The target is an HTH LytTR-type domain-containing protein from Eubacteriales: MLMQKKVAQEALELTRECLMQYWQLNPELVLSYCDEDVLWTGALQKQFIVGREATAEDLRGTMRDLKPCHLMEQDFFVVQNSGNVCTVAGRYLVTTDERVEFFLQVQQRCTFVWEQRDGKLKICHMHISNPLGELKTAGDEMFPSTMGRMAHKYLMRRFSTLTDKTKLMATDLEDREHIFLLSEILYVEAGGRISIIAFLSGAKIPVRMTLTEFQKKADERFAAVHRSYVINTECISRIKKYEVVLIDGTRIPIPVKKYRETREMLLERLQ

The starting nanobody, numbered sequentially along its chain: EVQLVESGGGVVQPGGSLRLSCVASRIKKPPTFMAWYRQTPGNQRDWLATITRSGFTNYADSVKGRFTVSRDNAKNTVYLQMNSLRPEDTALYYCRDGTYGYWGQGTLVTVSS

Modelled complex:
């Protein structure tokens, strides 16, 4: 017996609404339709989840890392309707709301399987994926929080940050040569005849060069604030008494004797 | 252009009841579903209840058993019957069209002694 075509169309429109509300950081609508034994398959490796309770935990947990977005260029279909079941497939652009400080736009695809049972509509399976090619352009993480951080950085710095291809070549302690983008370096810490380069990604790579050698190869965005630290001044969050706080929360000391001089230099660069 | 107008809000004591209405006008086809949301200052709108054109209803856990959504297709009107009201139900209540995503202006419900 076939689910009525009008009911399958209702499931299609409910699918759109569930996705819209989810991206407005409200997962309760989609969860209210989830069957007790729903299968949730998302884009993250961990997101192969059976059961409404576990799905709720995942959706609410993931939501802590999301910003409000709206859907654009929506295209949804009922691709099969047989018995008491229909399958809705769709594609859409997820775009950060204007009030969000950064711009993010990704395409998603979805499949929602709806079942009509006991006078109710239930989602028995939902699947969401991201097209791979749109997420690999910079070797970045495919996760929205990582992409959001990268996009936010570039948008705040206009096109100059996104087009900045200034590179630095350095050799690590295993004699492998690396080519680094200066724009991705957060700070550099001295380790005697080596230096440890800290990146916006959170990675730290020891390299065979001194801080002095780093400063010669780098550009004016980098400032020595301590004999053991050179920082990327574009990554300063706050200047406090005897320290600089970077955008990742890292605190870099400023020597007491040189604090006034160093602070004045940093403030001039931030103008 | 679709226009949604909520009404029926007011002041009521805890334990009381109210019936909200949402009239849809200037529509070419009845919406596939209609939904009720509510909002307190500084917070996002919370989904409460949905009713589809075919009569399938669904409710948020916070209102299940106390609120009932219904529709009168002849009048293009959707209702929200709210019983056993609590002070935390105080909010601006909105209806939403499920086809085009329009919102009404909202109707205020205040639950206080």
């Amino acid at each position: 017996m076939l689910m009525q075509k009008k009911v399958a169309q209702e499931a299609l429109e409910l699918t759109r609404e569930c996705l819209m509300q989810y991206w407005q950081l409200n997962p309760e609508l989609v969860l209210s339709y989830c069957d007790e034994d729903v299968l949730w398959t998302g884009a993250l490796q961990k997101q192969f989840i059976v059961g409404r309770e576990a799905t709720a935990e995942d959706l609410r947990g993931t939501m802590r890392d999301l910003k409000p977005c709206h859907l654009m260029e929506q295209d949804f279909f009922v691709v099969q309707n047989s018995g008491n079941v229909c399958t809705v497939a769709g594609r859409y652009l997820v775009t950060t709301d204007e009030r969000v400080e950064f711009f993010l736009q990704v395409q998603q695809r979805c499949t929602f399987v709806w079942e009509q049972r006991d006078g109710k509509l239930k989602i028995c399976h939902m699947h969401i994926s991201n097209p791979l090619g749109e997420l690999k352009t910079a070797g970045d993480e495919m996760f929205p929080s990582t992409m959001g951080r990268m996009a936010h950085k570039y948008l705040m710095r206009r096109f100059s940050t996104l087009t900045d291809k200034t590179k630095l070549m350095a050799t690590d302690l295993e004699d492998r040569e690396h080519i680094f983008l200066l724009s991705e370096i957060l700070y550099v810490e001295a380790g005697g005849r080596i230096s440890i380069i800290a990146f916006l990604s959170g990675a730290k790579i020891p390299v065979r060069m001194t801080l002095t050698e780093f400063q010669k190869k780098a550009d004016e965005r980098f400032a020595a604030v301590h004999r053991s630290y050179v920082i990327n001044t574009e990554c300063i969050s706050r200047i406090k008494k005897y320290e600089v706080v970077l955008i990742d929360g890292t605190r870099i000391p400023i020597p007491v004797k040189k604090y006034r001089e160093t602070r004045e230099m940093l403030l001039e660069r931030l103008q | 252009e679709v226009q949604l107008v909520e009404s029926g809000g007011g002041v009521v004591q805890p334990g009381g009841s109210l019936r909200l209405s949402c009239v849809a006008s200037r529509i070419k086809k009845p919406p596939t579903f209609m939904a009720w949301y509510r909002q307190t200052p500084g917070n996002q709108r919370d989904w409460l209840a949905t009713i589809t054109r075919s009569g399938f209803t669904n409710y948020a856990d916070s209102v299940k058993g106390r609120f009932t959504v219904s529709r009168d297709n002849a009048k293009n009107t959707v209702y929200l019957q709210m019983n056993s009201l609590r002070p935390e139900d105080t909010a601006l209540y909105y209806c939403r069209d499920g086809t085009y995503g329009y919102w009404g202006q909202g109707t205020l419900v205040t639950v206080s002694s």

All structures and binding outcomes here were predicted by a model rather than measured.

The first design changed the binder's Ser54 to Thr and Asn58 to Ile, and it ranked far below the start for predicted binding. Both sit in CDR2, where Ser54 had hydrogen bonded to target Glu10, and Asn58 had bonded to target Ser32 while resting against target Tyr33. The variant could not be placed reliably on the target. Isoleucine's side chain cannot hydrogen bond, a plausible cost, though either mutation could have been responsible.

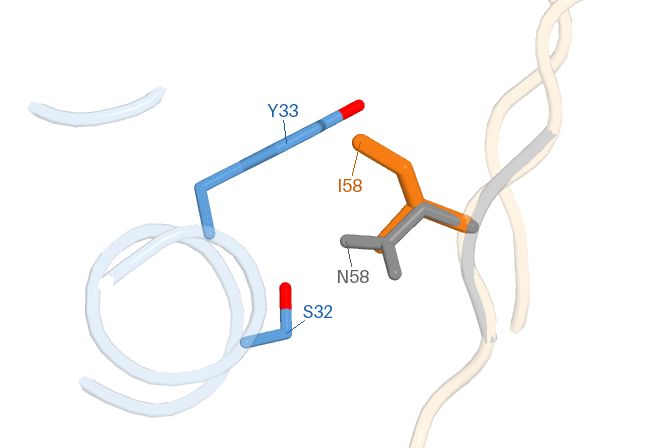
Asn58 to Ile laid onto the earlier pose near target Ser32 and Tyr33, with the old side chain gray, the new one orange and target residues blue. These views use one predicted model apiece and draw its polar contacts as dashes; only those that persist from model to model count as bonds in the text.

Thr32 to Ser in CDR1 with Arg53 to Pro in CDR2 made the binder stickier in the prediction. Thr32 had lain against target Glu10 and Glu13, whereas serine only grazed Glu13. Proline settled against Glu10, which arginine had hardly reached. Its rigid ring may have steadied the loop, but the two effects were not separated. Both mutations were carried forward.

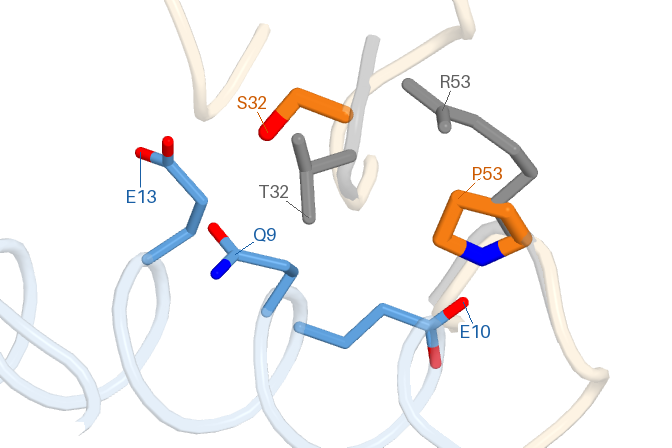
Thr32 to Ser and Arg53 to Pro beside target Gln9, Glu10 and Glu13.

With Thr52 to Tyr and Asn58 to Gly, computed binding came out far weaker than for the best design so far. Thr52 had hydrogen bonded to target Glu10, and Asn58 had held both the backbone and side chain of target Ser32. No dependable pose emerged. Tyrosine may have been too bulky beside Glu10, and glycine had no side chain to replace the asparagine's bonds.

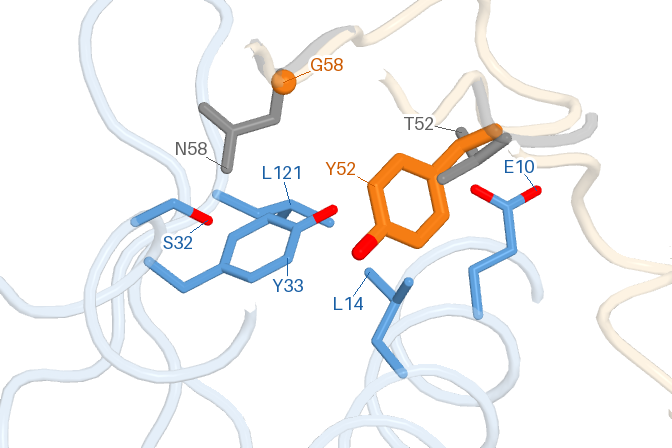
Thr52 to Tyr and Asn58 to Gly laid onto the earlier pose, with target Glu10, Leu14, Ser32 and Tyr33.

After Pro53 to Ser and Phe56 to Asp, binding was expected to stay about level. Phe56 in CDR2 had covered target Val7, Gln116, Gly119, Lys120 and Leu121, and aspartate traded that for a salt bridge to Lys120. Ser53 only brushed target Lys6, and the binder's Thr52 and Ser54 lost their hydrogen bonds to target Glu10. The salt bridge and new packing elsewhere, on target Glu10, Met20 and Gln24, may have offset those losses. Neither mutation was kept.

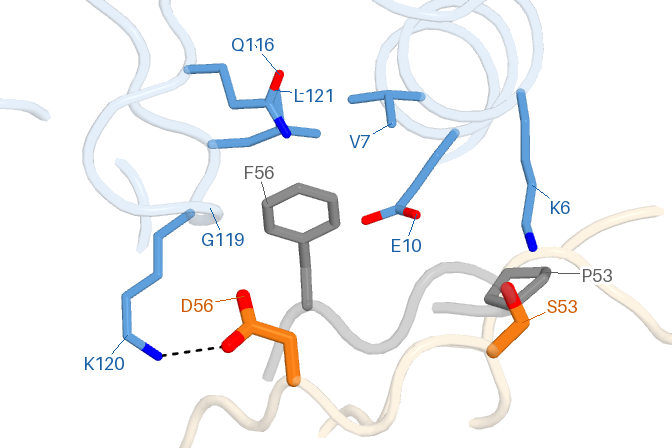
Pro53 to Ser and Phe56 to Asp among target Lys6, Val7, Glu10, Lys120 and Leu121.

The design with Phe33 to Met and Ser54 to Leu ranked far lower for predicted binding than the best design so far. Phe33 in CDR1 had lain across target Glu13, Leu14 and Glu17. The variant's placement was uncertain, but leucine would have replaced a hydroxyl bonded to target Glu10 with hydrocarbon, probably a poor match for a carboxylate. Methionine's share was unknown.

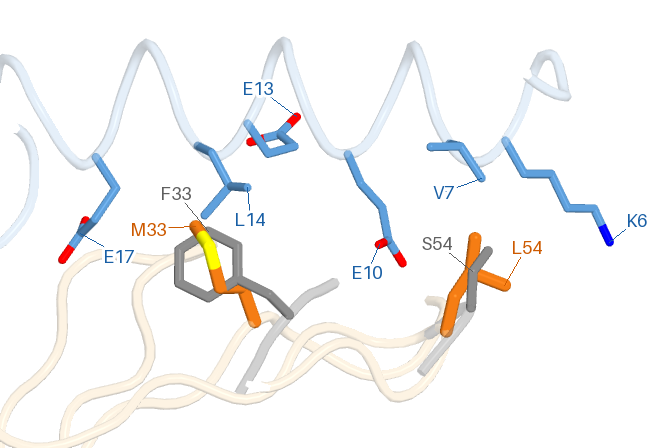
Phe33 to Met and Ser54 to Leu with target Glu10, Glu13, Leu14 and Glu17.

Changing the binder's Ser32 to Ile and Phe33 to Val left it about as sticky as before in the model. Ile32 lost serine's faint contact with target Glu13, and valine only skimmed target Glu13 and Leu14, while the binder's Thr52 gained packing on Leu14. This suggested that an aromatic ring at position 33 was dispensable, although the pair was not adopted.

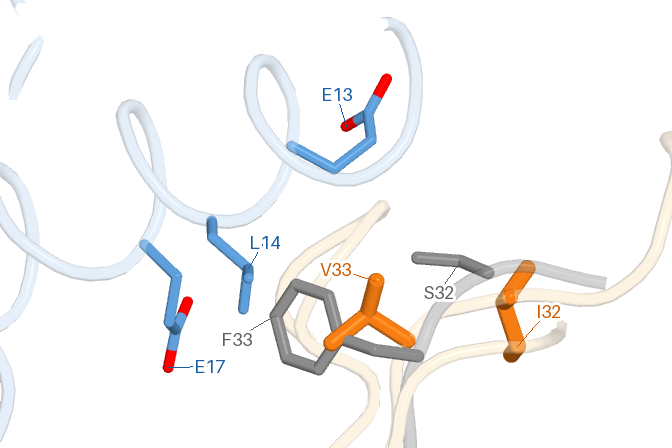
Ser32 to Ile and Phe33 to Val facing target Glu13, Leu14 and Glu17.

With Thr57 to Gln and Asn58 to Val in CDR2, predicted binding came out far weaker. Thr57 had made only a glancing contact with target Lys120, while Asn58 had supplied hydrogen bonds to target Ser32 that valine's side chain could not. There was no trustworthy pose to inspect. Asn58 was again a suspect, though it had not been changed alone.

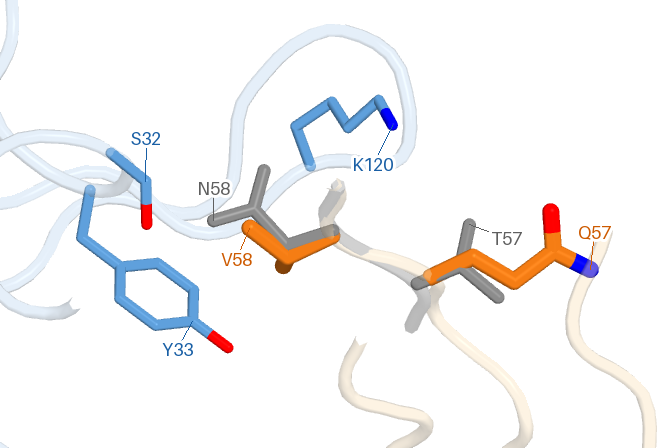
Thr57 to Gln and Asn58 to Val laid onto the earlier pose, near target Ser32, Tyr33 and Lys120.

Once the binder's Ser32 to Ile was paired with Thr99 to Val in CDR3, binding was expected to fall sharply. Valine retained threonine's backbone hydrogen bond to target Arg16, Ile32 found no lasting partner, and the binder's Thr52 stopped packing against target Glu10. These small shifts did not explain so large a drop.

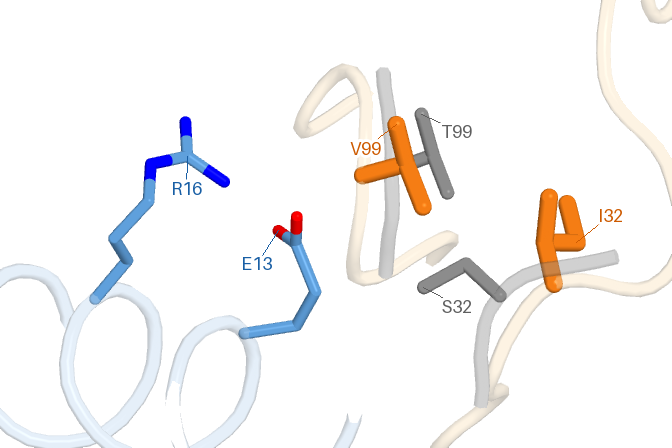
Ser32 to Ile and Thr99 to Val with target Glu13 and Arg16.

Against the best design so far, Phe33 to Ile with Thr50 to Leu ranked far lower for modelled binding. Thr50 in CDR2 had sat just within reach of target Leu14, Leu29 and Tyr33, and the binder's Phe33 had also touched Leu14. The model could not settle on a complex. Leucine might have crowded this hydrophobic patch, but this design alone could not assign the blame.

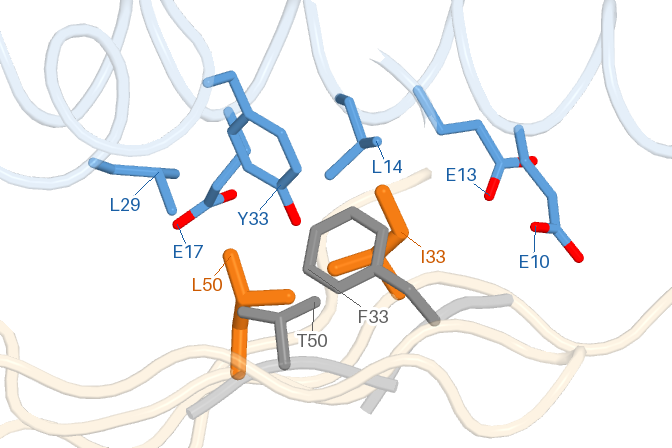
Phe33 to Ile and Thr50 to Leu near target Glu13, Leu14, Leu29 and Tyr33.

Thr52 to Lys and Ser54 to His made the binder far less sticky in the prediction. Both original hydroxyls had hydrogen bonded to target Glu10, and the variant had no convincing placement. A lysine near a glutamate can look attractive on paper, but the fit of short hydrogen bond donors probably mattered more here than charge.

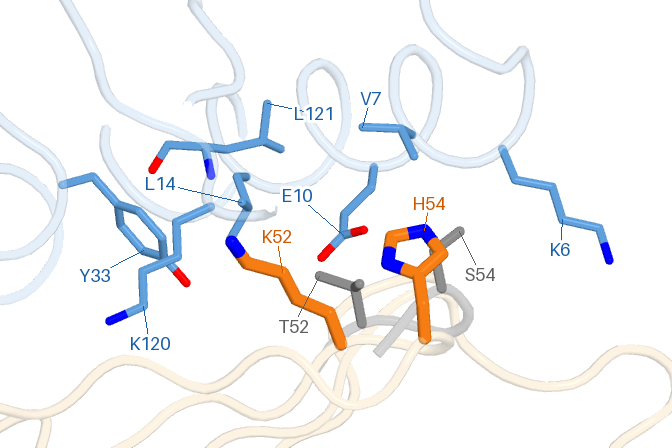
Thr52 to Lys and Ser54 to His around target Lys6, Val7, Glu10 and Leu14.

With Phe33 to Trp and Phe56 to Trp, computed binding came out far weaker. The phenylalanines had covered separate target patches, one on the helix around Leu14 and the other around Val7 and Leu121. No reliable pose was found, possibly because at least one site lacked room for the larger ring.

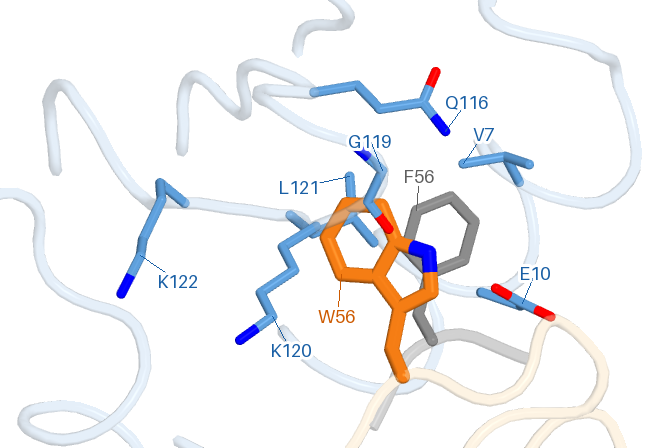
Phe56 to Trp beside target Val7, Gln116, Gly119, Lys120 and Leu121.

When the binder's Ser32 to Ile was tested alone, binding was expected to decrease greatly. Serine's light touch on target Glu13 disappeared and isoleucine made no stable contact, which hardly accounted for the loss. Still, this mutation could have explained the drop seen with Val99. Its level result alongside Val33 suggested that a smaller neighbor had accommodated it or compensated for it.

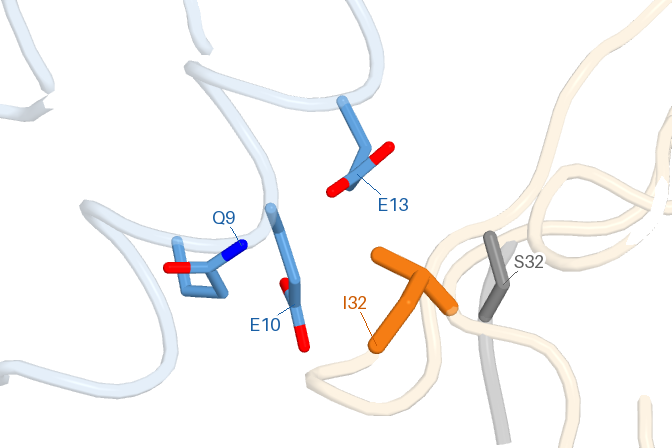
Ser32 to Ile near target Gln9, Glu10 and Glu13.

Phe33 to Ile on its own ranked higher for predicted binding than the best design so far. Isoleucine stayed against target Glu13 and Leu14 but no longer reached Glu17. The binder's Thr52 gained packing on Leu14, while its framework Tyr37 lost a hydrogen bond to Glu17. The smaller branched side chain may have let the binder fit more closely around Leu14. The mutation was kept, and its result pointed to Leu50 as the likely problem in the earlier pair.

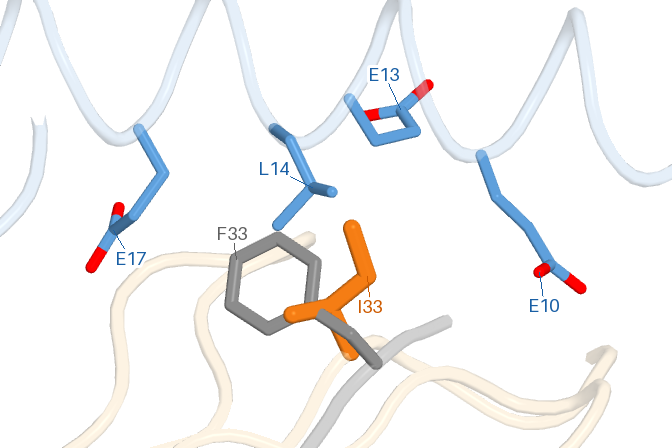
Phe33 to Ile with target Glu10, Glu13, Leu14 and Glu17.

Pro53 to His left the binder's predicted grip about unchanged. Histidine exchanged proline's packing on target Glu10 for a hydrogen bond and packing with target Lys6. Meanwhile the binder's Thr57 lost the backbone hydrogen bond to target Lys120 that it had in the best design so far. The gains and losses may have cancelled, and proline stayed.

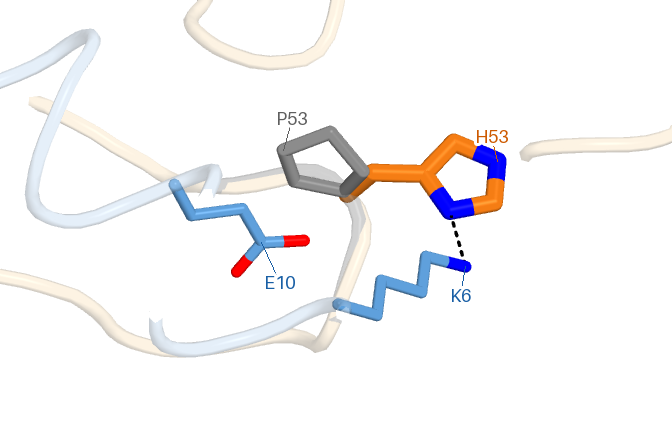
Pro53 to His beside target Lys6 and Glu10.

With Thr50 to Val and Thr57 to Pro, modelled binding came out weaker. Valine nestled against target Leu29 and Tyr33, which threonine had only grazed. However, Pro57 lost the backbone bond to target Lys120, and the binder's Phe56 came away from target Gln116 and Lys120. Proline may have distorted this stretch of CDR2, though valine's effect was not isolated.

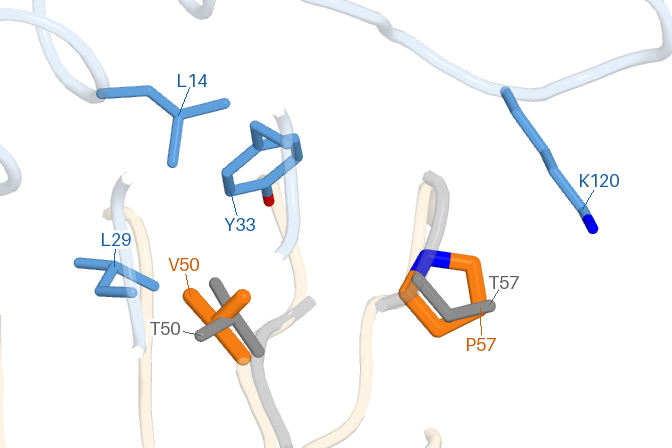
Thr50 to Val and Thr57 to Pro with target Leu14, Leu29, Tyr33 and Lys120.

The best design overall carried Thr32 to Ser, Phe33 to Ile and Arg53 to Pro, had a confidently modelled interface, and ranked far above the start for predicted binding: EVQLVESGGGVVQPGGSLRLSCVASRIKKPPSIMAWYRQTPGNQRDWLATITPSGFTNYADSVKGRFTVSRDNAKNTVYLQMNSLRPEDTALYYCRDGTYGYWGQGTLVTVSS

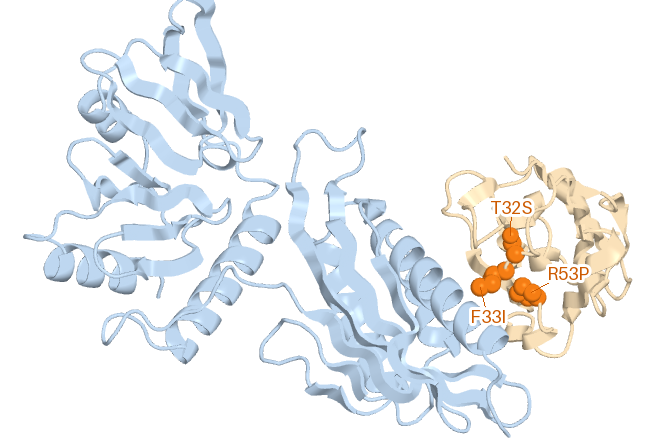
The final complex, with the target pale blue, the binder pale orange and side chains that differ from the start as orange spheres.

The predictions favored a binder that met target Glu10 with small hydroxyl side chains at positions 52 and 54, and target Ser32 with asparagine at 58. They preferred isoleucine to phenylalanine at 33, against target Glu13 and Leu14, with a small serine next door at 32 and proline or histidine at 53. The binder's Phe56 covered the patch around target Val7 and Leu121, although aspartate was tolerated there alongside Ser53, and the backbone of Thr57 held target Lys120. Framework Tyr37 and Trp47 added packing and CDR3 Arg96 formed a salt bridge with target Glu17, but these were never varied. The predictions argued against Ile32 next to Phe33 and, on evidence from paired mutations only, against bulky residues at 50, 52 or 54, replacing Asn58, proline at 57, and tryptophans at both 33 and 56.